# Nanobody mutants against a Sphingomonadales peptidyl-prolyl cis-trans isomerase

The target isomerase: MKKALTIFAALSFAIPAAAQDGPEAGAAGSLAWHNNQQSALHILSAADGWHRLEGGVMFRRIAGGGTGPAPTVADEVTLHYTGSFTDGEVFDNSVSRGEPATFPLSRLVEGWQIAVPYMGVGDTAEIVIPAEKAYGLDGRGPIPGGATLLFTIELLGVPSKGV

The starting nanobody: EVQLLESGGGEVQPGGSLRLSCAASGFTLGNYDMSWYRQAPGKQREWVSIITGGGFINYAESVKGRFTISRDNAKNTLYLQMSSLRAEDTAVYYCARIKNLVTIEEDEPIDYWGQGTLVTVKP

The two are predicted to dock like this:
């Protein structure tokens, strides 16, 4: 089987400028910051290709046809991803580590469990996840409570489906 | 072989300062998300600070404004500058390499730990 050793050039996916409105956000926990987290979700429109999924998770396919094998939550998924805050700061990035990551989808944050089954192998999608479907009001380590999280995900494989 | 070697611990008076170092080998430190953790006697290990490969920095609330994480990519070394130290900061401090931040909370994502360096702040 051919290995998918695509050398990823840094994939700079355009995020709408309004979703990256970081300087007005204020300090984490402030009213201005909380308003920014909600605004980042509310400005995403169907006219720009955004779909609202369960729990307010926002989804936009930006590459691929949606026709490849799609995982269920019970599957492992092989993917590249970049995670960032509403100000554009990257908090996690599989690409910098040089290898795609394989995870049981059921072990990933709820917003991914909701959104990734809408992807087919070969797709790249942007996903914006409200805190309630990510790390909630408490946060986790470097991720403050109440944070809206933005992901770019490339689905490379679903091993149980032979791809 | 990946190795993380902490140094710079020691005994200090309340209000004092220390700088911890973590020398990394076997990988390029600047490409990875790196953290400091600490463990006080009889307590659970707790997260202190992170610097990501992309340069994002954050701190536990208990140390914000007193601790500064940094790195020197030419020396492949992570630092924690600690100031305004308190008795509650007494702990073994660990350098850690982060595997990922996308799993659910109970699958803590550390793939390599250092051996730790003791910081003692006198009562």
């Amino acid at each position: 089987m051919k290995k998918a050793l695509t050398i990823f050039a840094a994939l700079s996916f355009a995020i709408p400028a309004a979703a990256q409105d970081g300087p007005e956000a204020g300090a984490a926990g402030s009213l201005a910051w909380h308003n920014n987290q909600q605004s980042a979700l509310h400005i995403l429109s169907a006219a720009d290709g955004w779909h609202r999924l369960e729990g307010g998770v926002m989804f936009r396919r930006i590459a691929g046809g949606g026709t490849g094998p799609a995982p269920t939550v019970a599957d492992e998924v092989t993917l590249h991803y970049t995670g960032s805050f509403t100000d554009g700061e990257v908090f996690d990035n599989s690409v910098s580590r040089g290898e795609p990551a394989t995870f049981p989808l059921s072990r990933l944050v709820e917003g991914w469990q909701i959104a990734v089954p809408y992807m087919g192998v070969g797709d790249t999608a942007e996903i914006v996840i409200p805190a309630e479907k990510a790390y909630g009001l408490d946060g986790r380590g470097p991720i403050p409570g109440g944070a809206t999280l933005l992901f770019t995900i490339e689905l490379l494989g679903v091993p149980s489906k032979g791809v | 072989e990946v190795q993380l070697l902490e140094s710079g611990g020691g005994e200090v008076q309340p209000g004092g300062s220390l700088r911890l170092s973590c020398a990394a080998s076997g990988f390029t430190l600047g490409n990875y998300d790196m953290s400091w953790y600490r463990q006080a006697p009889g307590k659970q290990r707790e997260w202190v600070s992170i610097i990501t490969g992309g340069g994002f920095i954050n701190y536990a609330e208990s140390v914000k404004g007193r601790f500064t994480i940094s790195r020197d990519n030419a020396k492949n070394t992570l630092y924690l500058q600690m100031s305004s130290l308190r008795a509650e900061d007494t702990a073994v401090y660990y350098c850690a390499r982060i595997k990922n931040l996308v799993t659910i909370e109970e699958d803590e994502p550390i793939d390599y730990w250092g051996q730790g360096t003791l910081v003692t702040v006198k009562p």

The site centers on an aromatic pocket lined by target Y81, F103, W112 and F151, which receives V102 from the nanobody's CDR3. Beside it, target F85, E89, V90 and F91 form a patch facing CDR2. The target loop carrying R140, G141 and P142 meets CDR2, CDR3 and the framework, while target R97 and R107 offer positive charges from helical segments.

All structures here are models, and each outcome reflects a computed assessment of the interface, not a measured affinity. Numbering runs sequentially along each chain, without an antibody scheme. Each mutant is compared with its parent, the best design up to that point.

## F56Y

F56Y, in CDR2, gives a better predicted binder and becomes the parent. The ring still lies against target F85, E89 and F91, gives up V90, and gains a hydrogen bond to the backbone of target P142. The added hydroxyl probably helps by linking the patch to the neighboring loop.

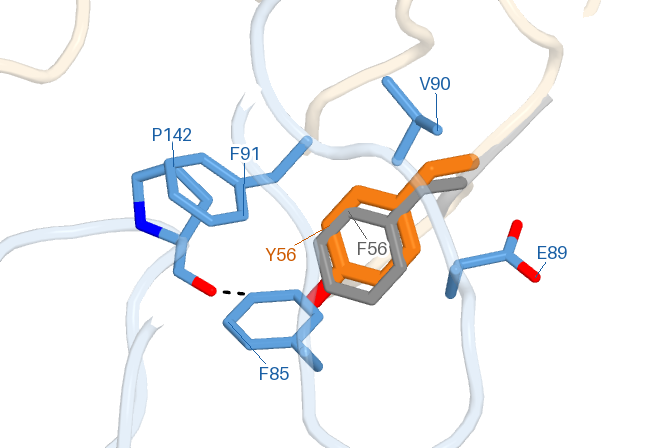
F56Y, with the old side chain gray, the new one orange, and target F85, E89, V90, F91 and P142 blue. Each close-up shows one of several predicted models, with close polar atoms joined by dashes; a bond that most other predictions lack is treated as absent in the text.

## T103I

Predicted binding is weaker with T103I in CDR3, so threonine stays. Its backbone hydrogen-bonds to target Y135 and R140, whereas isoleucine keeps the R140 bond, loses Y135 and leans on target F103. The salt bridge from binder D107 to target R107 also passes to binder E105, suggesting that the larger side chain shifts the loop.

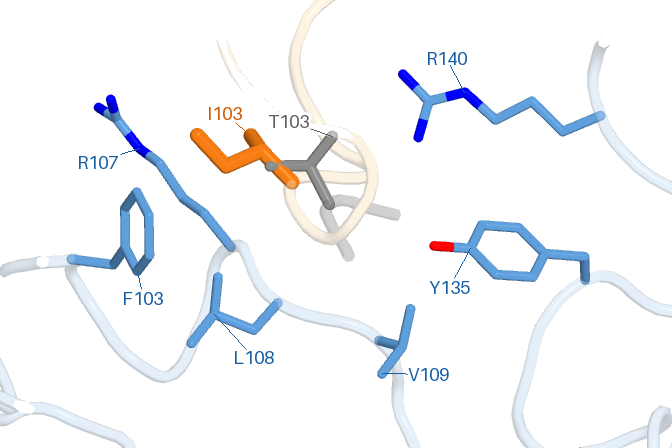
T103I with target F103, R107, Y135 and R140.

## P109F

P109F, further along CDR3, is a far better predicted binder and is carried forward. Proline only grazes target R140, but phenylalanine rests against Y135, R140 and P142. An aromatic ring suits this surface, since tyrosine, proline and the guanidinium group all offer broad faces for packing.

Elsewhere, binder L101 reaches target I143, and the backbones of binder K99 and V102 gain hydrogen bonds to target R97 and Y135, respectively. These gains apparently outweigh losses in CDR2, where T52 and Y56 leave target F91 and Y56 loses its bond to target P142.

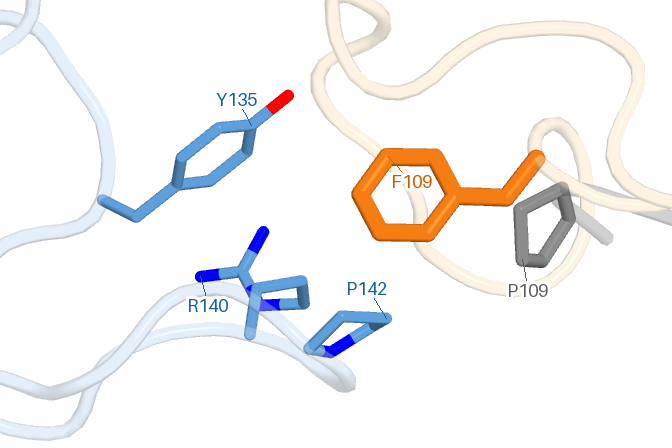
P109F with target Y135, R140 and P142.

## L101Y

L101Y in CDR3 is predicted to be strongly deleterious and is dropped. Like leucine, tyrosine sits among target F91, D92, P142 and I143, with backbone hydrogen bonds to D92 and Y135. Its neighbor, binder V102, loses a backbone bond to target Y135. That is little change for so large an effect, and the space may simply be too tight for a phenol ring.

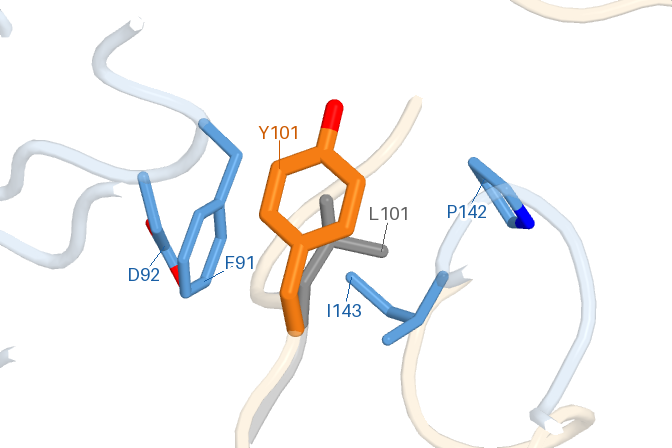
L101Y with target F91, D92, P142 and I143.

## L101F

L101F is a poorer predicted binder, and the parent keeps leucine. The contacts are unchanged and do not explain the result. Taken with tyrosine, it suggests that a rigid ring fits here less well than leucine, and that a hydroxyl adds to the cost.

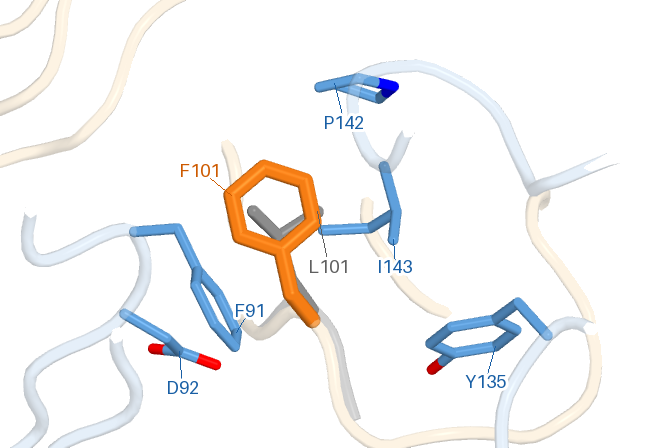
L101F with target F91, D92, Y135, P142 and I143.

## T52Y

The CDR2 mutation T52Y is predicted to be neutral and is not kept. Threonine only brushes target V90 and F91, while tyrosine settles against F91. Binder E106 meanwhile loses a hydrogen bond to the backbone of target G141, so the new packing may be offset or just worth little.

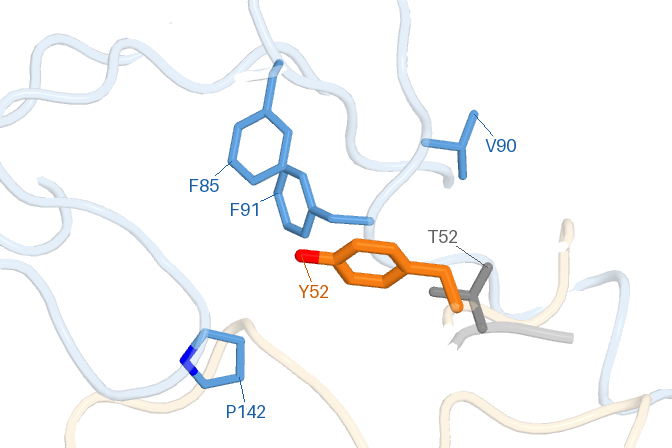
T52Y with target F85, V90, F91 and P142.

## I104Y

I104Y in CDR3 leaves predicted binding about the same, so the parent stands. Isoleucine's packing against target R107 and L108 disappears, but the main chain still hydrogen-bonds to the R107 backbone and to R140. This position seems to work mainly through its backbone.

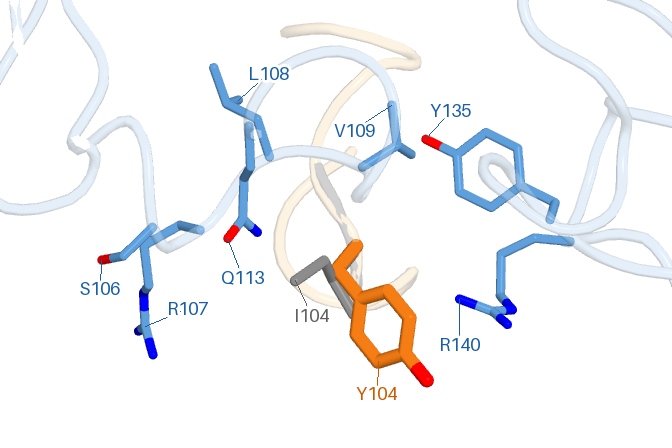
I104Y with target R107, L108, V109 and R140.

## E108L

With E108L in CDR3, predicted binding is essentially unchanged, and glutamate is retained. The salt bridge to target R107 is lost, and leucine hardly reaches that arginine. The ion pair may contribute little overall, as often happens when both charges could otherwise be solvated by water.

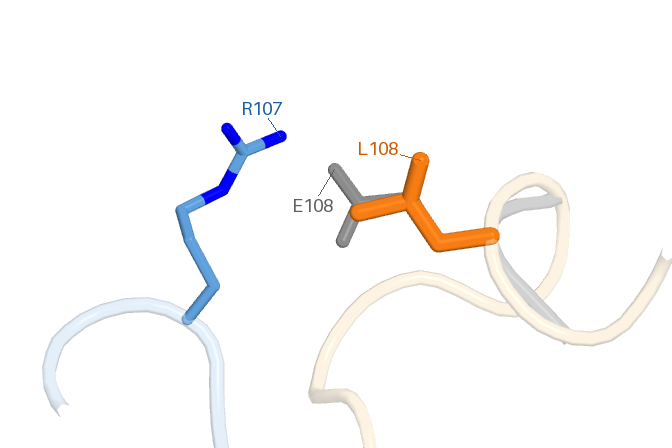
E108L with target R107.

## T52V

T52V is neither a better nor a poorer predicted binder, and is set aside. Replacing threonine's hydroxyl with a methyl brings both this residue and binder Y56 against target F91. As with T52Y, closer contact with that ring brings no evident reward.

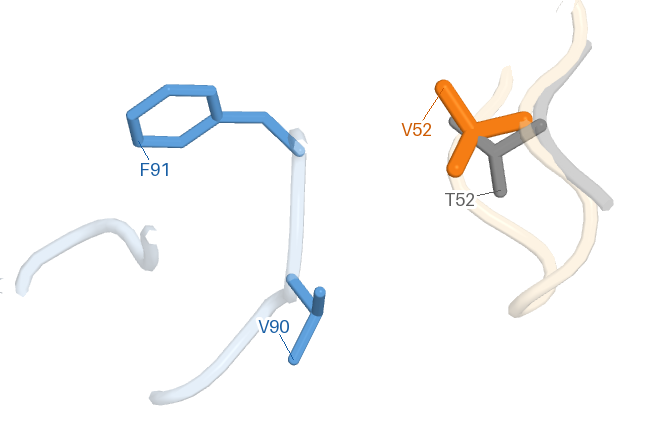
T52V with target V90 and F91.

## Y56F and L101I

Combining Y56F in CDR2 with L101I in CDR3 makes predicted binding much weaker, and neither is kept. F56 adds contact with target F91, and I101 retains leucine's partners. The losses lie elsewhere in CDR3: V102 no longer hydrogen-bonds to target Y135, T103 leaves target F103, and E106 leaves target G141. The missing hydroxyl or isoleucine's branching near the backbone could be responsible, but this mutant cannot separate them.

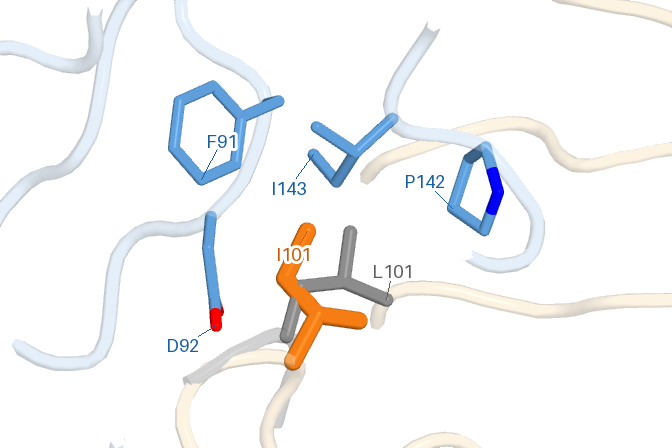
L101I with target F91, D92, P142 and I143.

## T103S

T103S is predicted to be neutral, leaving the parent in place. In this parent, threonine touches target F103. Serine gives up that contact but preserves the backbone hydrogen bond to target Y135. Isoleucine did the opposite in an earlier parent and fared worse, so a small polar residue that permits the bond seems more useful than packing.

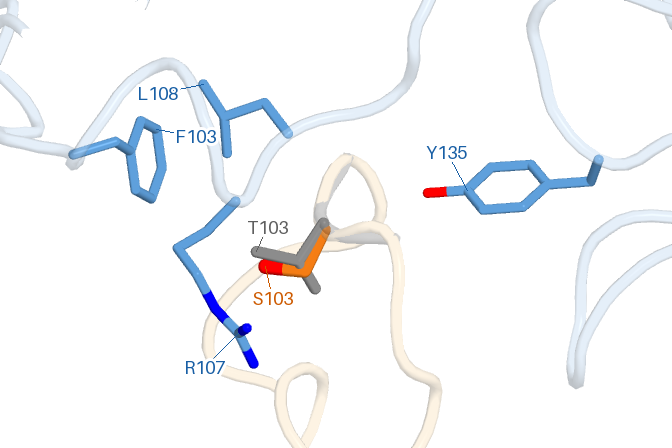
T103S with target F103, R107, L108 and Y135.

## K99D and L101I

The CDR3 pair K99D and L101I makes little difference to predicted binding and is not carried forward. D99 keeps the backbone hydrogen bond to target R97 despite the charge reversal. I101 packs as leucine does but loses its backbone bond to target Y135, and binder E106 again leaves target G141. Isoleucine is therefore tolerable in this combination, either because it costs little or because aspartate near an arginine compensates.

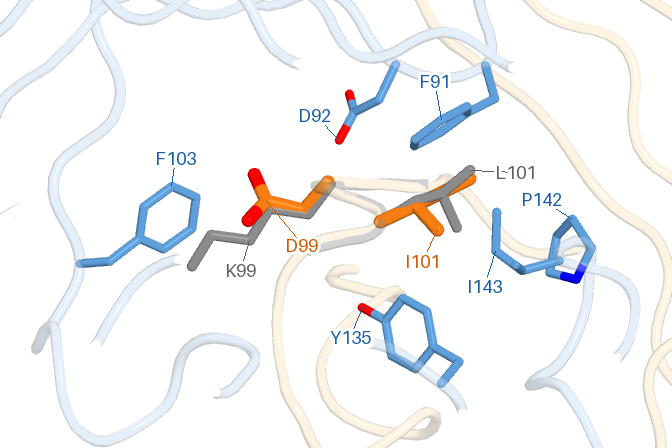
K99D and L101I with target F91, D92, F103, Y135, P142 and I143.

## F109S

F109S weakens predicted binding, so phenylalanine remains. Serine hydrogen-bonds to target R140 but cannot cover Y135, R140 and P142 as the ring does. Binder L101 loses target I143 and binder V102 loses its bond to target Y135, undoing gains that came with P109F. Binder Y56 and N58 pick up bonds to the target P142 backbone, apparently without making up the difference. The ring likely both packs and steadies the rest of CDR3.

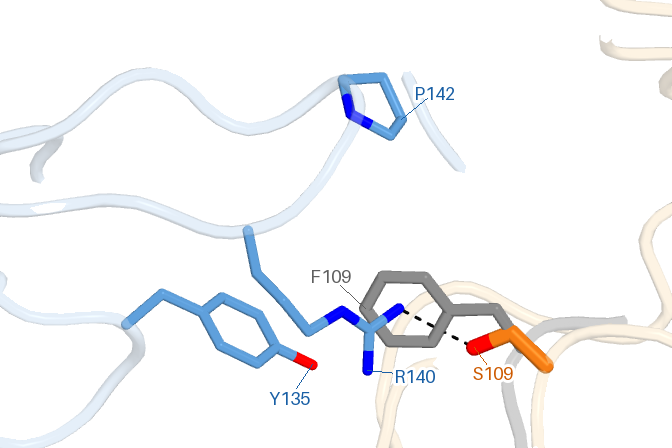
F109S with target Y135, R140 and P142.

## E108W

E108W is predicted to be deleterious and is discarded. Tryptophan lies against target R107 in place of the salt bridge, while binder V102 loses its bond to target Y135 and binder E106 comes away from target G141. Since leucine removed the same salt bridge without penalty, a disturbance of the loop by the bulky indole is the likelier cause.

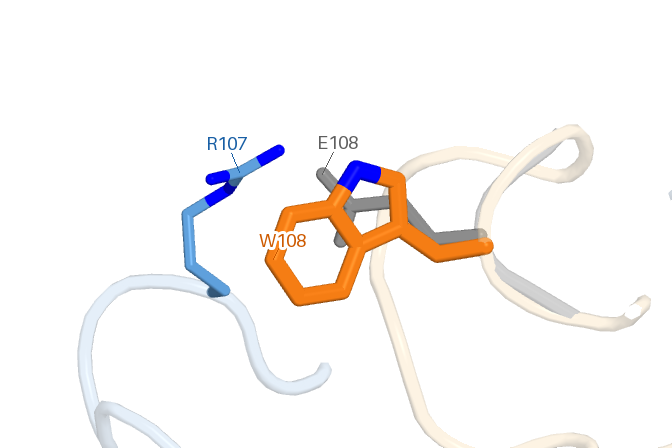
E108W with target R107.

## Y32N and G54D

Predicted binding is stronger with Y32N in CDR1 and G54D in CDR2, and both are kept. Y32 rests on target R97, whereas N32 has no persistent partner. Position 54 goes the other way: glycine makes no lasting contact, but aspartate fits against target V90 and N93 and hydrogen-bonds to N93, whose amide is a natural partner for a carboxylate.

Binder Y56 also recovers target F91 and its bond to the P142 backbone, although binder E106 loses hold of target G141. The new CDR2 contacts are a plausible explanation, but neither mutation is tested alone, so the credit belongs to the pair.

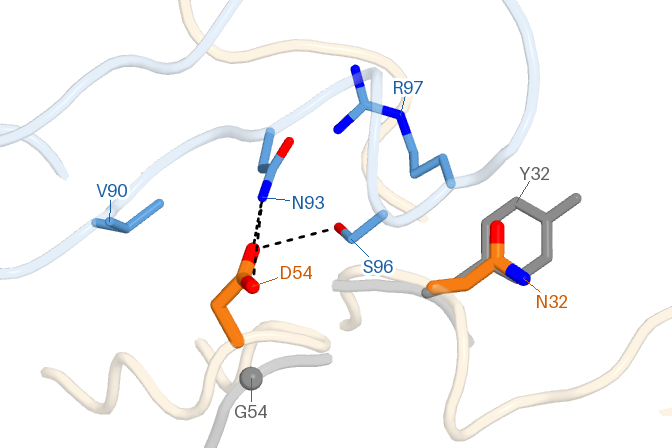
Y32N and G54D with target V90, N93, S96 and R97.

## The final design and what the target favors

The best design of the series carries Y32N, G54D, F56Y and P109F. It is a far better predicted binder than the starting nanobody, and its interface is modelled with confidence.

Its sequence: EVQLLESGGGEVQPGGSLRLSCAASGFTLGNNDMSWYRQAPGKQREWVSIITGDGYINYAESVKGRFTISRDNAKNTLYLQMSSLRAEDTAVYYCARIKNLVTIEEDEFIDYWGQGTLVTVKP

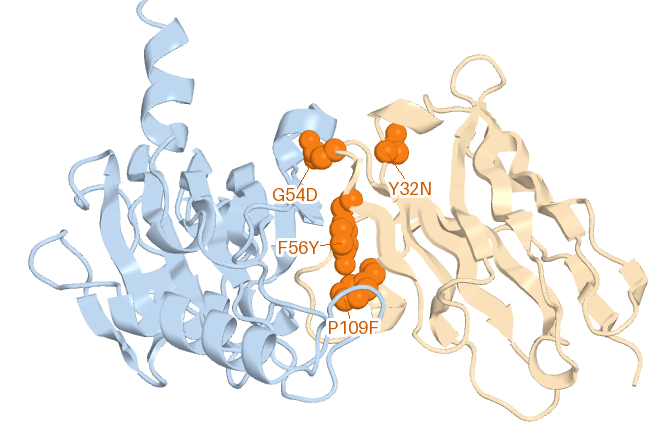
The whole final complex, with the target pale blue, the binder pale orange, and side chains that differ from the start as orange spheres.

The predictions favor an interface built around CDR3. Binder V102 occupies the aromatic pocket, though no mutant tests alternatives there. Leucine is preferred over aromatic residues at binder 101, between target F91 and P142. The clearest gain comes from phenylalanine at binder 109, covering target Y135, R140 and P142. Backbone hydrogen bonds hold the intervening stretch, where position 103 suits threonine or serine and position 104 accepts isoleucine or tyrosine.

In CDR2, the predictions favor tyrosine at 56, which can combine ring packing with a hydrogen bond, and aspartate at 54 beside target N93, accompanied by asparagine at 32 in CDR1. Extra packing from binder 52 adds little, and the salt bridge from binder 108 appears dispensable.

They argue against aromatic rings at binder 101, isoleucine at 103, tryptophan at 108, serine or proline at 109, and Y56F combined with L101I. Several of the poorer predicted binders lose a CDR3 backbone bond to target Y135. Such a loss is not always costly, but it is a reason to judge any new side chain by its effect on the whole loop as well as by its own contacts.